# Reading an antibody interface on SdhE

The surface this antibody Fv covers on the FAD assembly factor SdhE, from Suttonella, is made of helices and their adjoining loops. It combines a patch of leucine and phenylalanine side chains with a histidine and several charged residues.

Target sequence: MNPRLKWLCRRGMKELDLLMESYLQQDYPQASKARQVAFEKLLGYQDPLILDLLFGRERDADAEVQALIDILHDYQVAKAGE

Starting design: VH: EVQLVQSGGDLVQPGGSLRLSCAVSGFTGSPPLMTWVRQAPGRGLEWVSLIFLFNIIFYADSVKGRFTISRDNSKNTLYLQMNSLRVEDTAVYYCARGQRTPKGRWVPAYWGQGTLVTVSS VL: DIQMTQSPSALSASVGDRVTITCQASQDIRDLLNWYQQKPGKAPKLLIYDADSLETGVPSRFSGGGSGTDFTFTISSLQPEDIATYYCHQTRSTPETFGQGTKVELK

A model of the two together, with the target as the first chain:
Amino acid sequence: MNPRLKWLCRRGMKELDLLMESYLQQDYPQASKARQVAFEKLLGYQDPLILDLLFGRERDADAEVQALIDILHDYQVAKAGE
Amino acid sequence: EVQLVQSGGDLVQPGGSLRLSCAVSGFTGSPPLMTWVRQAPGRGLEWVSLIFLFNIIFYADSVKGRFTISRDNSKNTLYLQMNSLRVEDTAVYYCARGQRTPKGRWVPAYWGQGTLVTVSS
Amino acid sequence: DIQMTQSPSALSASVGDRVTITCQASQDIRDLLNWYQQKPGKAPKLLIYDADSLETGVPSRFSGGGSGTDFTFTISSLQPEDIATYYCHQTRSTPETFGQGTKVELK
């Protein structure tokens, strides 16, 4: 696991920390390069913007970042149905 | 058919505690967004709290520190623990389930029947 | 916090009348505005989301419009079953505030 990326996942909001660390550990290593770049870009955002994206209040102009947000929604909905 | 069935409303004294329940059926798994909204007698709707993905939680300032939203995914049930109750907390309390719109927004779309909480000496 | 101000607070109209309710946000909320109908003793019912989108099963006589800070809700031809209180609701930020409501009555 990349130590810089692990550090960036620690945001001080427990729920976001868990979300980001889980993705970094479980999905990031097997993700496409485009999706890896999108995740790293998302980690660079401040927490209020990440929350707005997750709630769908904002949409990101970068199609790869927005696709990642949409995947996180769909993954969480499917997991809640387990 | 999606149904939200509420329970736990009562008459309590100021300073007392009460736990409201909202059981969700007709949906597999836990919904990503659940909301509490209240309505004092003869008054309008007031947003109280929400719980979202990964237990992301927000409260209205008027209830912060006194009310706790939670859910039990195994029972598909939303709770509102209300402590240090005040007369101004008297209201019908509604739970609501969010629905994701085509633009990706979450909007309270399915509502419980409401339960009355009365705080009076 | 975002304040939502509805006008009018109450109105009386006849069956068949066009009814217009306005809602003003204290700051830009883009199109993150919903409209709810509430009948006495009942839970709110979602009619309009994203400012102008009609919820499934809602009659086409209901419509919404606007963006930014100024929004309208219209019933093109009032029916007896439309007698209710109507609320605007913003989801731009928490707390997700409601307007104070507009009571629609038969004349």
């Amino acid at each position: 696991m990349n130590p810089r990326l692990k550090w960036l996942c620690r945001r001080g909001m427990k729920e976001l920390d868990l979300l980001m660390e889980s993705y970094l550990q479980q999905d990031y290593p097997q993700a496409s390069k485009a999706r890896q770049v999108a995740f790293e870009k998302l980690l660079g955002y401040q927490d209020p913007l990440i929350l707005d994206l997750l709630f769908g209040r904002e949409r990101d102009a970068d199609a790869e970042v927005q696709a990642l947000i949409d995947i996180l929604h769909d993954y969480q909905v499917a997991k809640a149905g387990e | 058919e999606v149904q939200l069935v509420q329970s736990g409303g009562d008459l309590v004294q100021p300073g007392g505690s009460l736990r409201l329940s909202c059981a969700v059926s007709g949906f597999t798994g836990s919904p990503p967004l659940m909301t509490w909204v209240r309505q004092a007698p003869g008054r309008g709707l007031e947003w109280v709290s929400l719980i979202f993905l990964f237990n992301i939680i927000f409260y209205a300032d008027s209830v912060k520190g006194r009310f706790t939203i939670s859910r039990d995914n195994s029972k598909n049930t939303l709770y509102l623990q209300m402590n240090s109750l005040r007369v101004e907390d008297t209201a019908v309390y509604y739970c609501a389930r969010g629905q994701r719109t085509p633009k990706g927004r979450w909007v309270p779309a399915y509502w419980g029947q409401g339960t009355l909480v009365t705080v009076s000496s | 916090d975002i304040q939502m101000t509805q006008s009018p607070s109450a109105l009386s109209a006849s069956v068949g009348d066009r009814v217009t309710i306005t809602c003003q946000a204290s700051q830009d909320i883009r199109d993150l505005l919903n409209w709810y109908q509430q009948k006495p003793g009942k839970a709110p019912k979602l009619l309009i989301y994203d400012a102008d989108s009609l919820e499934t099963g809602v009659p086409s006589r209901f419509s919404g419009g606007g963006s930014g800070t100024d929004f309208t809700f219209t019933i093109s031809s009032l029916q007896p079953e439309d007698i209710a209180t109507y609320y605007c609701h913003q989801t731009r930020s928490t707390p997700e505030t409601f307007g104070q409501g507009t009571k629609v009555e038969l004349k």

All structures and binding changes described here are computed predictions, not laboratory observations. Binder residues are marked heavy or light, and numbering runs sequentially along each chain rather than by an antibody scheme.

## The hydrophobic patch and its borders

Do heavy Phe52→Trp, heavy Arg100→Tyr and light Arg30→Tyr leave binding better or worse than at the start? Far worse, by prediction. Originally, heavy Phe52 rests on target Leu54 and Phe55, while heavy Arg100 and light Arg30 form salt bridges with target Asp70 and Glu58, respectively. Tyrosine cannot supply those charges, but the variant has no reliable modelled position, so the cause is uncertain.

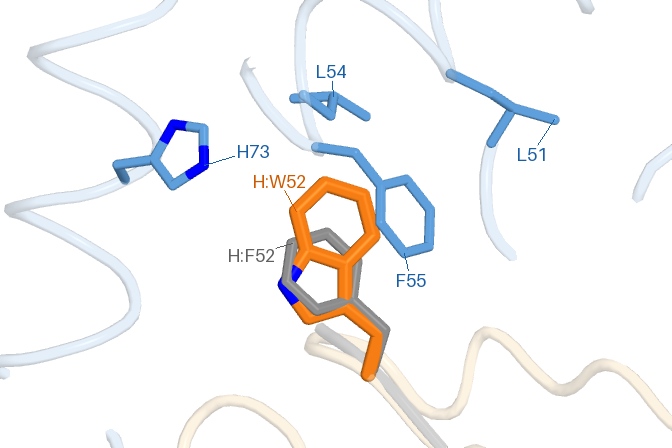
Heavy Phe52→Trp, overlaid on the earlier pose near target Leu54 and Phe55, with the old side chain gray, the new one orange and target residues blue. Throughout, dashed lines are the polar contacts of just the one model drawn; the text follows the consensus of the predictions, so the two can differ.

Is the variant with heavy Ser30→Asp, Leu50→Ile, Leu53→Ala and Phe58→Met a downgrade? Yes, a large predicted downgrade. Heavy Leu50 and Phe58 originally lie against target Phe55, and heavy Leu53 against target Gln76. Reshaping them together may spoil the fit, though the new contacts cannot be established.

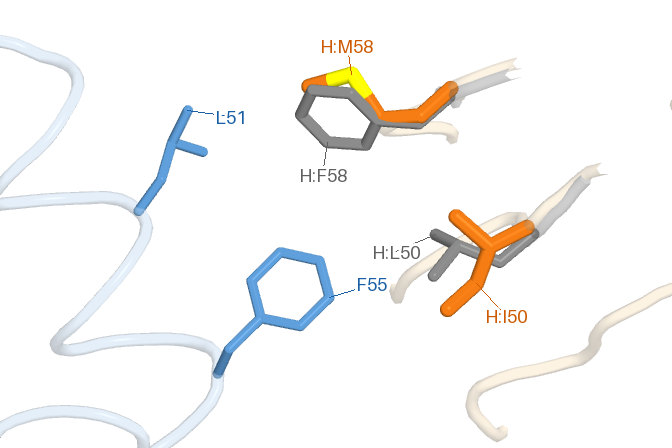
Heavy Phe58→Met and Leu50→Ile, overlaid on the earlier pose beside target Leu51 and Phe55.

With heavy Leu53→Ile, light Arg30→Lys and light Thr91→Ile, is binding tightened or loosened? Tightened, by the look of the model. Heavy Ile53 keeps target Gln76 and adds target Leu54, while heavy Ile56 gains target Phe55. The light mutations preserve the hydrogen bonds to target Arg57 and the bridge to target Glu58. Fuller hydrophobic packing is a plausible reason, although no mutation is tested alone. All three carry forward.

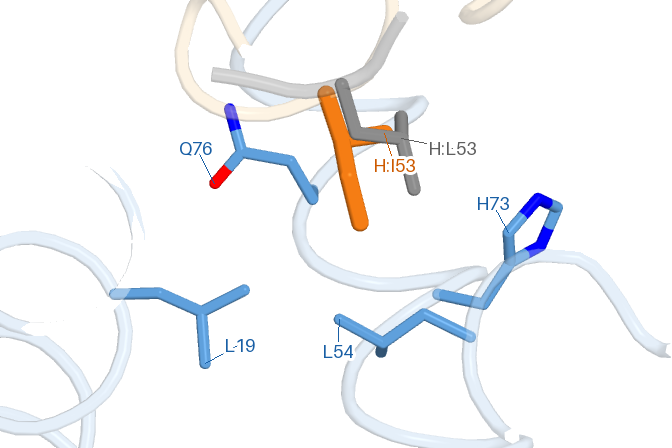
Heavy Leu53→Ile among target Leu19, Leu54, His73 and Gln76.

## The light chain at target Arg57

Does light Arg92→Tyr weaken or strengthen the binder's grip? Neither; the predicted grip is essentially unchanged. The backbone at this position still hydrogen-bonds to target Arg57, but the salt bridge to target Asp52 disappears, as does light Ile91's bond to target Arg57. Removing a positive charge from beside that target arginine may offset the losses. The mutation is not kept.

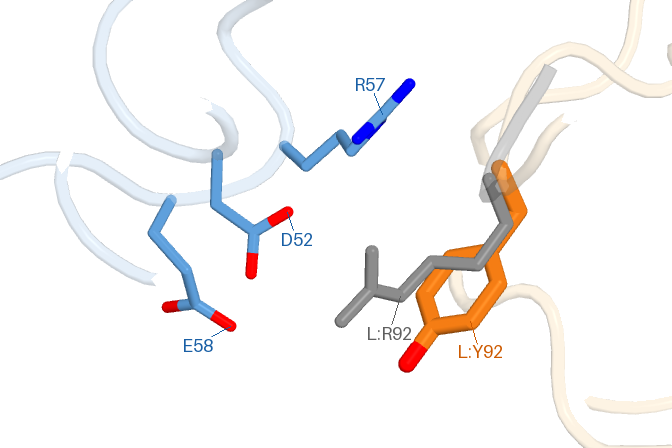
Light Arg92→Tyr beside target Asp52, Arg57 and Glu58.

Does the light Ser93→Asp variant bind better or worse than the best design so far? Neither; computed binding looks about equal. The serine only grazes target Arg57, and the aspartate makes no lasting contact despite its complementary charge. Serine stays.

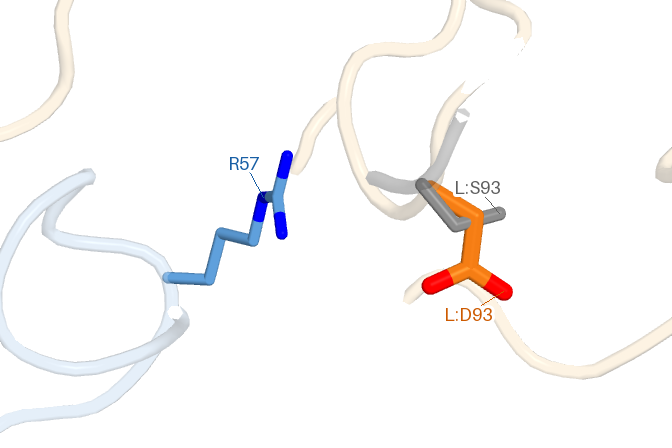
Light Ser93→Asp near target Arg57.

## The heavy loops around target Phe55 and His73

Should heavy Trp106→Ser be considered a downgrade? No, it is a predicted upgrade. Tryptophan lies against target Phe55 and His73, which serine scarcely reaches. Heavy Pro32 now meets target His73, while heavy Ile56 loses target Phe55. The contacts alone do not explain the gain; perhaps the bulky ring keeps neighbouring loops from settling. Serine carries forward.

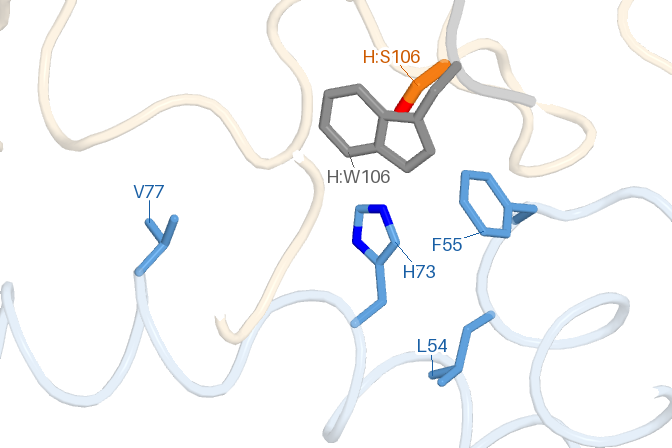
Heavy Trp106→Ser with target Leu54, Phe55, His73 and Val77.

Do heavy Phe52→Leu, Ile53→Tyr, Phe54→Trp and Arg100→Tyr tighten or loosen binding? They loosen it greatly, the model suggests. Beforehand, heavy Phe54 nestles among target Leu18, Leu19, Ser22, Tyr75 and Gln76, and heavy Phe52 and Ile53 both meet target Leu54 and His73. Larger rings may not fit, and tyrosine cannot form a salt bridge with target Asp70, but no dependable arrangement emerges to check this.

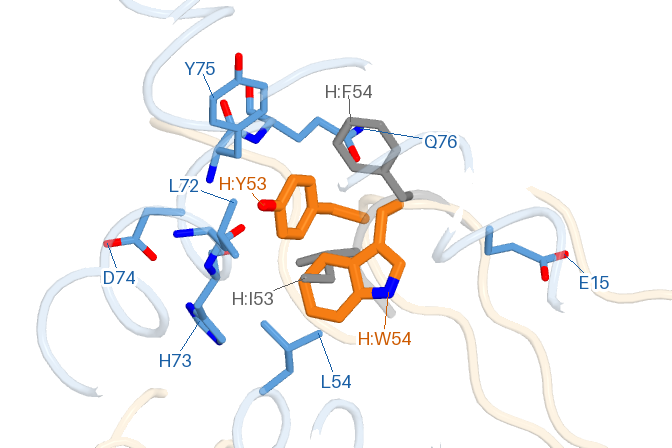
Heavy Phe54→Trp and Ile53→Tyr, overlaid on the earlier pose near target Leu54, His73, Tyr75 and Gln76.

Is the grip weakened or strengthened by heavy Phe54→Thr, Ile56→Leu, Lys103→Arg and Ser106→Glu? Weakened sharply, in the prediction. Threonine probably cannot fill the space heavy Phe54 occupies, and leucine may disturb heavy Ile56's fit against target Met13, Glu15 and Leu51. The other two positions previously only brush the target. The variant's placement is too uncertain to assign blame.

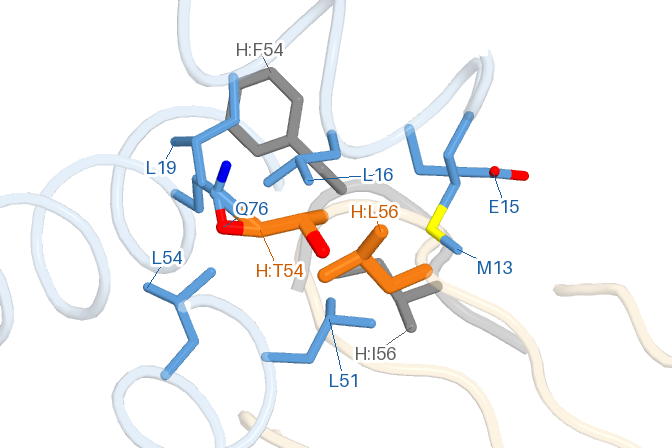
Heavy Phe54→Thr and Ile56→Leu with target Met13, Glu15, Leu19, Leu51 and Gln76.

## The charged borders and neighbouring loops

Is binding better or worse with heavy Phe52→Pro, light Ile91→Glu and light Arg92→Trp? Much worse, as computed. The mutations remove a ring that contacts target Leu54, Phe55 and His73, and a charge that pairs with target Asp52 and Glu58. Proline might also distort its loop, but the model offers no trustworthy complex.

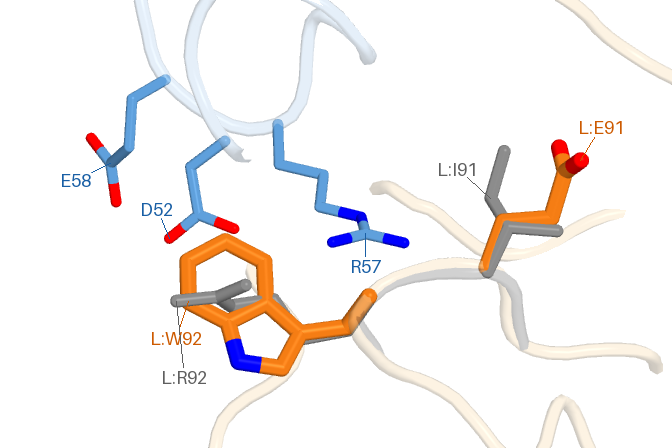
Light Arg92→Trp and Ile91→Glu, overlaid on the earlier pose beside target Asp52, Arg57 and Glu58.

Do heavy Ser30→Arg, heavy Arg100→Trp and light Arg92→Lys amount to a downgrade? Yes, a steep one is predicted. Heavy Arg30 gains a salt bridge to target Asp74, but heavy position 100 loses its bridge to target Asp70, and light position 92 those to target Asp52 and Glu58. Heavy Pro32 and Phe52 also leave target His73. The new pairing apparently cannot repay these losses.

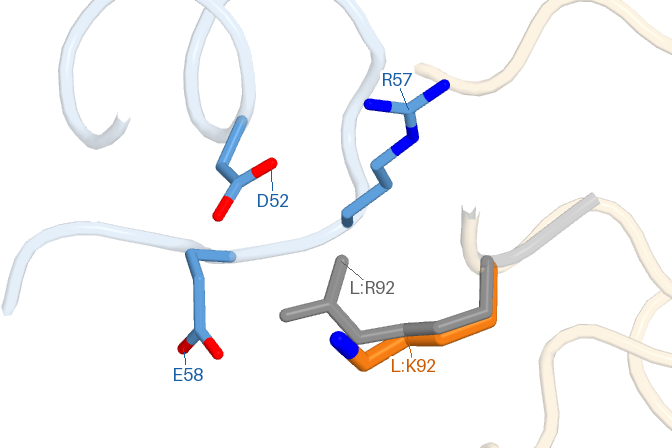
Light Arg92→Lys with target Asp52, Arg57 and Glu58.

With heavy Asn55→Asp, is binding tightened or loosened? Seemingly neither, in the model. Both side chains only skim target Glu15, which may be why the added negative charge matters little. Asparagine stays.

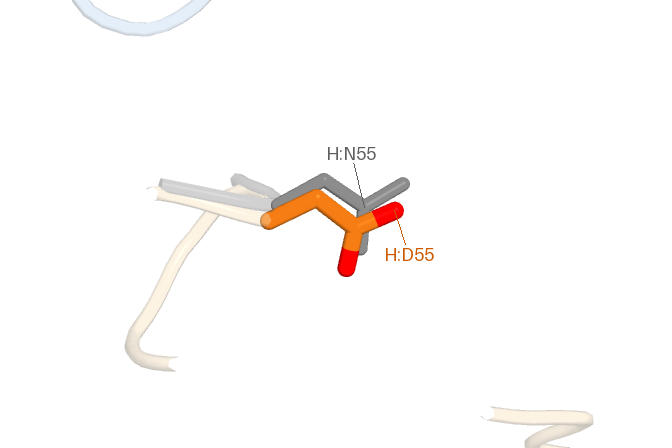
Heavy Asn55→Asp, with no target residue close enough to draw.

Do heavy Ser30→Glu, Asn55→Gln and Ser106→His, with light Arg92→Gln, weaken or strengthen the grip? They are expected to weaken it greatly. Heavy His106 lies against target Phe55 and hydrogen-bonds to target His73, yet heavy Phe52, Ile53 and Phe54 lose target His73, Leu54 and Leu18, respectively. Light Gln92 also lacks arginine's salt bridges. This fits the idea that a ring at heavy 106 displaces its neighbours, without proving it.

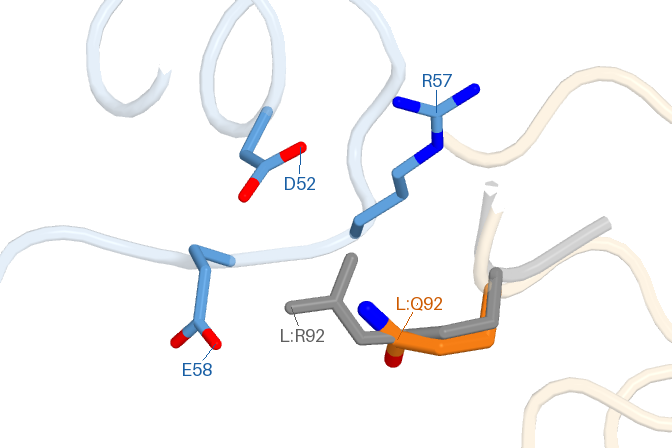
Light Arg92→Gln near target Asp52, Arg57 and Glu58.

After heavy Phe52→Asp and Arg100→Lys, with light Lys30→Met and Arg92→Thr, how well does the antibody hold its target compared with the best design so far? Far worse, the prediction says. Aspartate puts a charge where a ring meets the hydrophobic patch, and both light mutations remove partners of target Glu58. Either could be costly, although the new geometry remains unresolved.

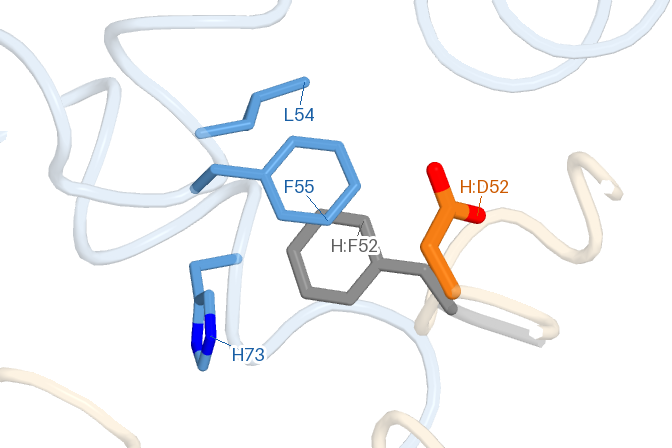
Heavy Phe52→Asp, overlaid on the earlier pose near target Leu54, Phe55 and His73.

## The first and third heavy loops

Is the combination of heavy Ser30→Pro, heavy Arg105→Pro and light Leu32→Ala a downgrade from the best design so far? Yes, a predicted downgrade. Heavy Pro105 still touches target Gly56 but loses arginine's hydrogen bond to its backbone, and light Ala32 gives up leucine's contact with target Arg57. Nearby, light Lys30 loses its bond to target Arg57, while light Arg92 gains one but loses target Asp52. The hold on this target loop probably suffers overall.

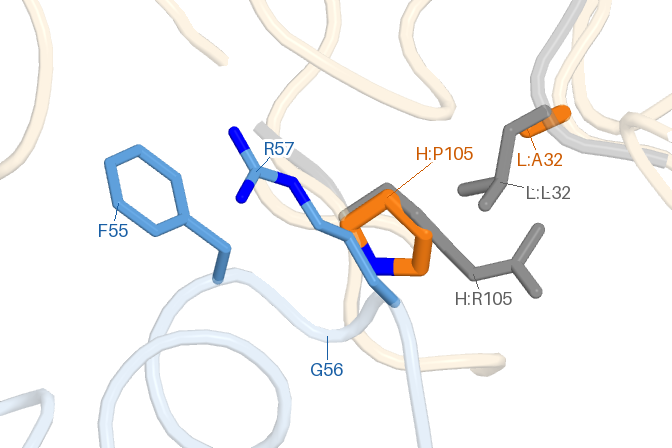
Heavy Arg105→Pro and light Leu32→Ala beside target Phe55, Gly56 and Arg57.

With heavy Pro31→Ala, Pro32→Lys, Phe58→Tyr and Pro102→Asp, is binding tightened or loosened? Tightened, going by the model. Heavy Lys32 and Tyr58 retain the contacts with target His73 and Phe55, respectively, while heavy positions 31 and 102 still make no stable contact. Heavy Phe54 gains target Val77, and heavy Ile56 regains target Phe55. Replacing prolines may let the loops adjust, but the credit belongs to the set, which is kept.

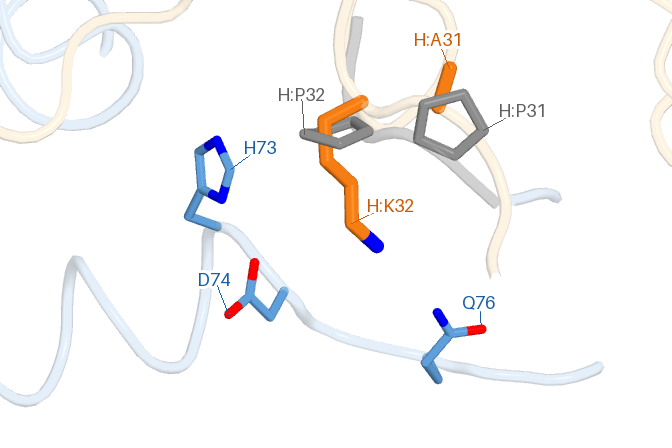
Heavy Pro32→Lys and Pro31→Ala near target His73, Asp74 and Gln76.

## The whole interface

The best design overall is predicted to bind far better than the start, with a confidently modelled interface. Its mutations leave heavy Ala31, Lys32, Ile53, Tyr58, Asp102 and Ser106, with light Lys30 and Ile91.

Final design: VH: EVQLVQSGGDLVQPGGSLRLSCAVSGFTGSAKLMTWVRQAPGRGLEWVSLIFIFNIIYYADSVKGRFTISRDNSKNTLYLQMNSLRVEDTAVYYCARGQRTDKGRSVPAYWGQGTLVTVSS VL: DIQMTQSPSALSASVGDRVTITCQASQDIKDLLNWYQQKPGKAPKLLIYDADSLETGVPSRFSGGGSGTDFTFTISSLQPEDIATYYCHQIRSTPETFGQGTKVELK

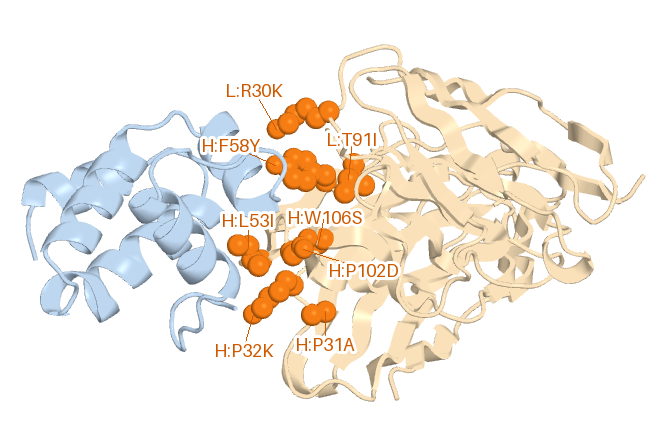
The final complex, with the target pale blue, the binder pale orange and side chains that differ from the start as orange spheres.

The predictions favor a hydrophobic centre. Aromatic rings at heavy 52 and 58, with aliphatic side chains at heavy 33, 50, 53 and 56, cover target Leu54 and Phe55, while heavy Phe54 reaches target Leu18, Leu19, Tyr75 and Val77. Heavy 106 fares better as a small serine than as tryptophan.

Around that centre, they favor positive side chains at heavy 100 and light 30, facing target Asp70 and Glu58, a hydrogen-bond donor at heavy 105 for target Gly56, and leucine at light 32 against target Arg57. Light Arg92 pairs with target Asp52 and Glu58, although tyrosine does about as well when tried alone.

The modelled results argue against replacing heavy Phe52 or Phe54, or stripping several border contacts at once, though that evidence comes only from combined mutations. Adding aspartate at the fringe, at heavy 55 or light 93, brings no predicted benefit.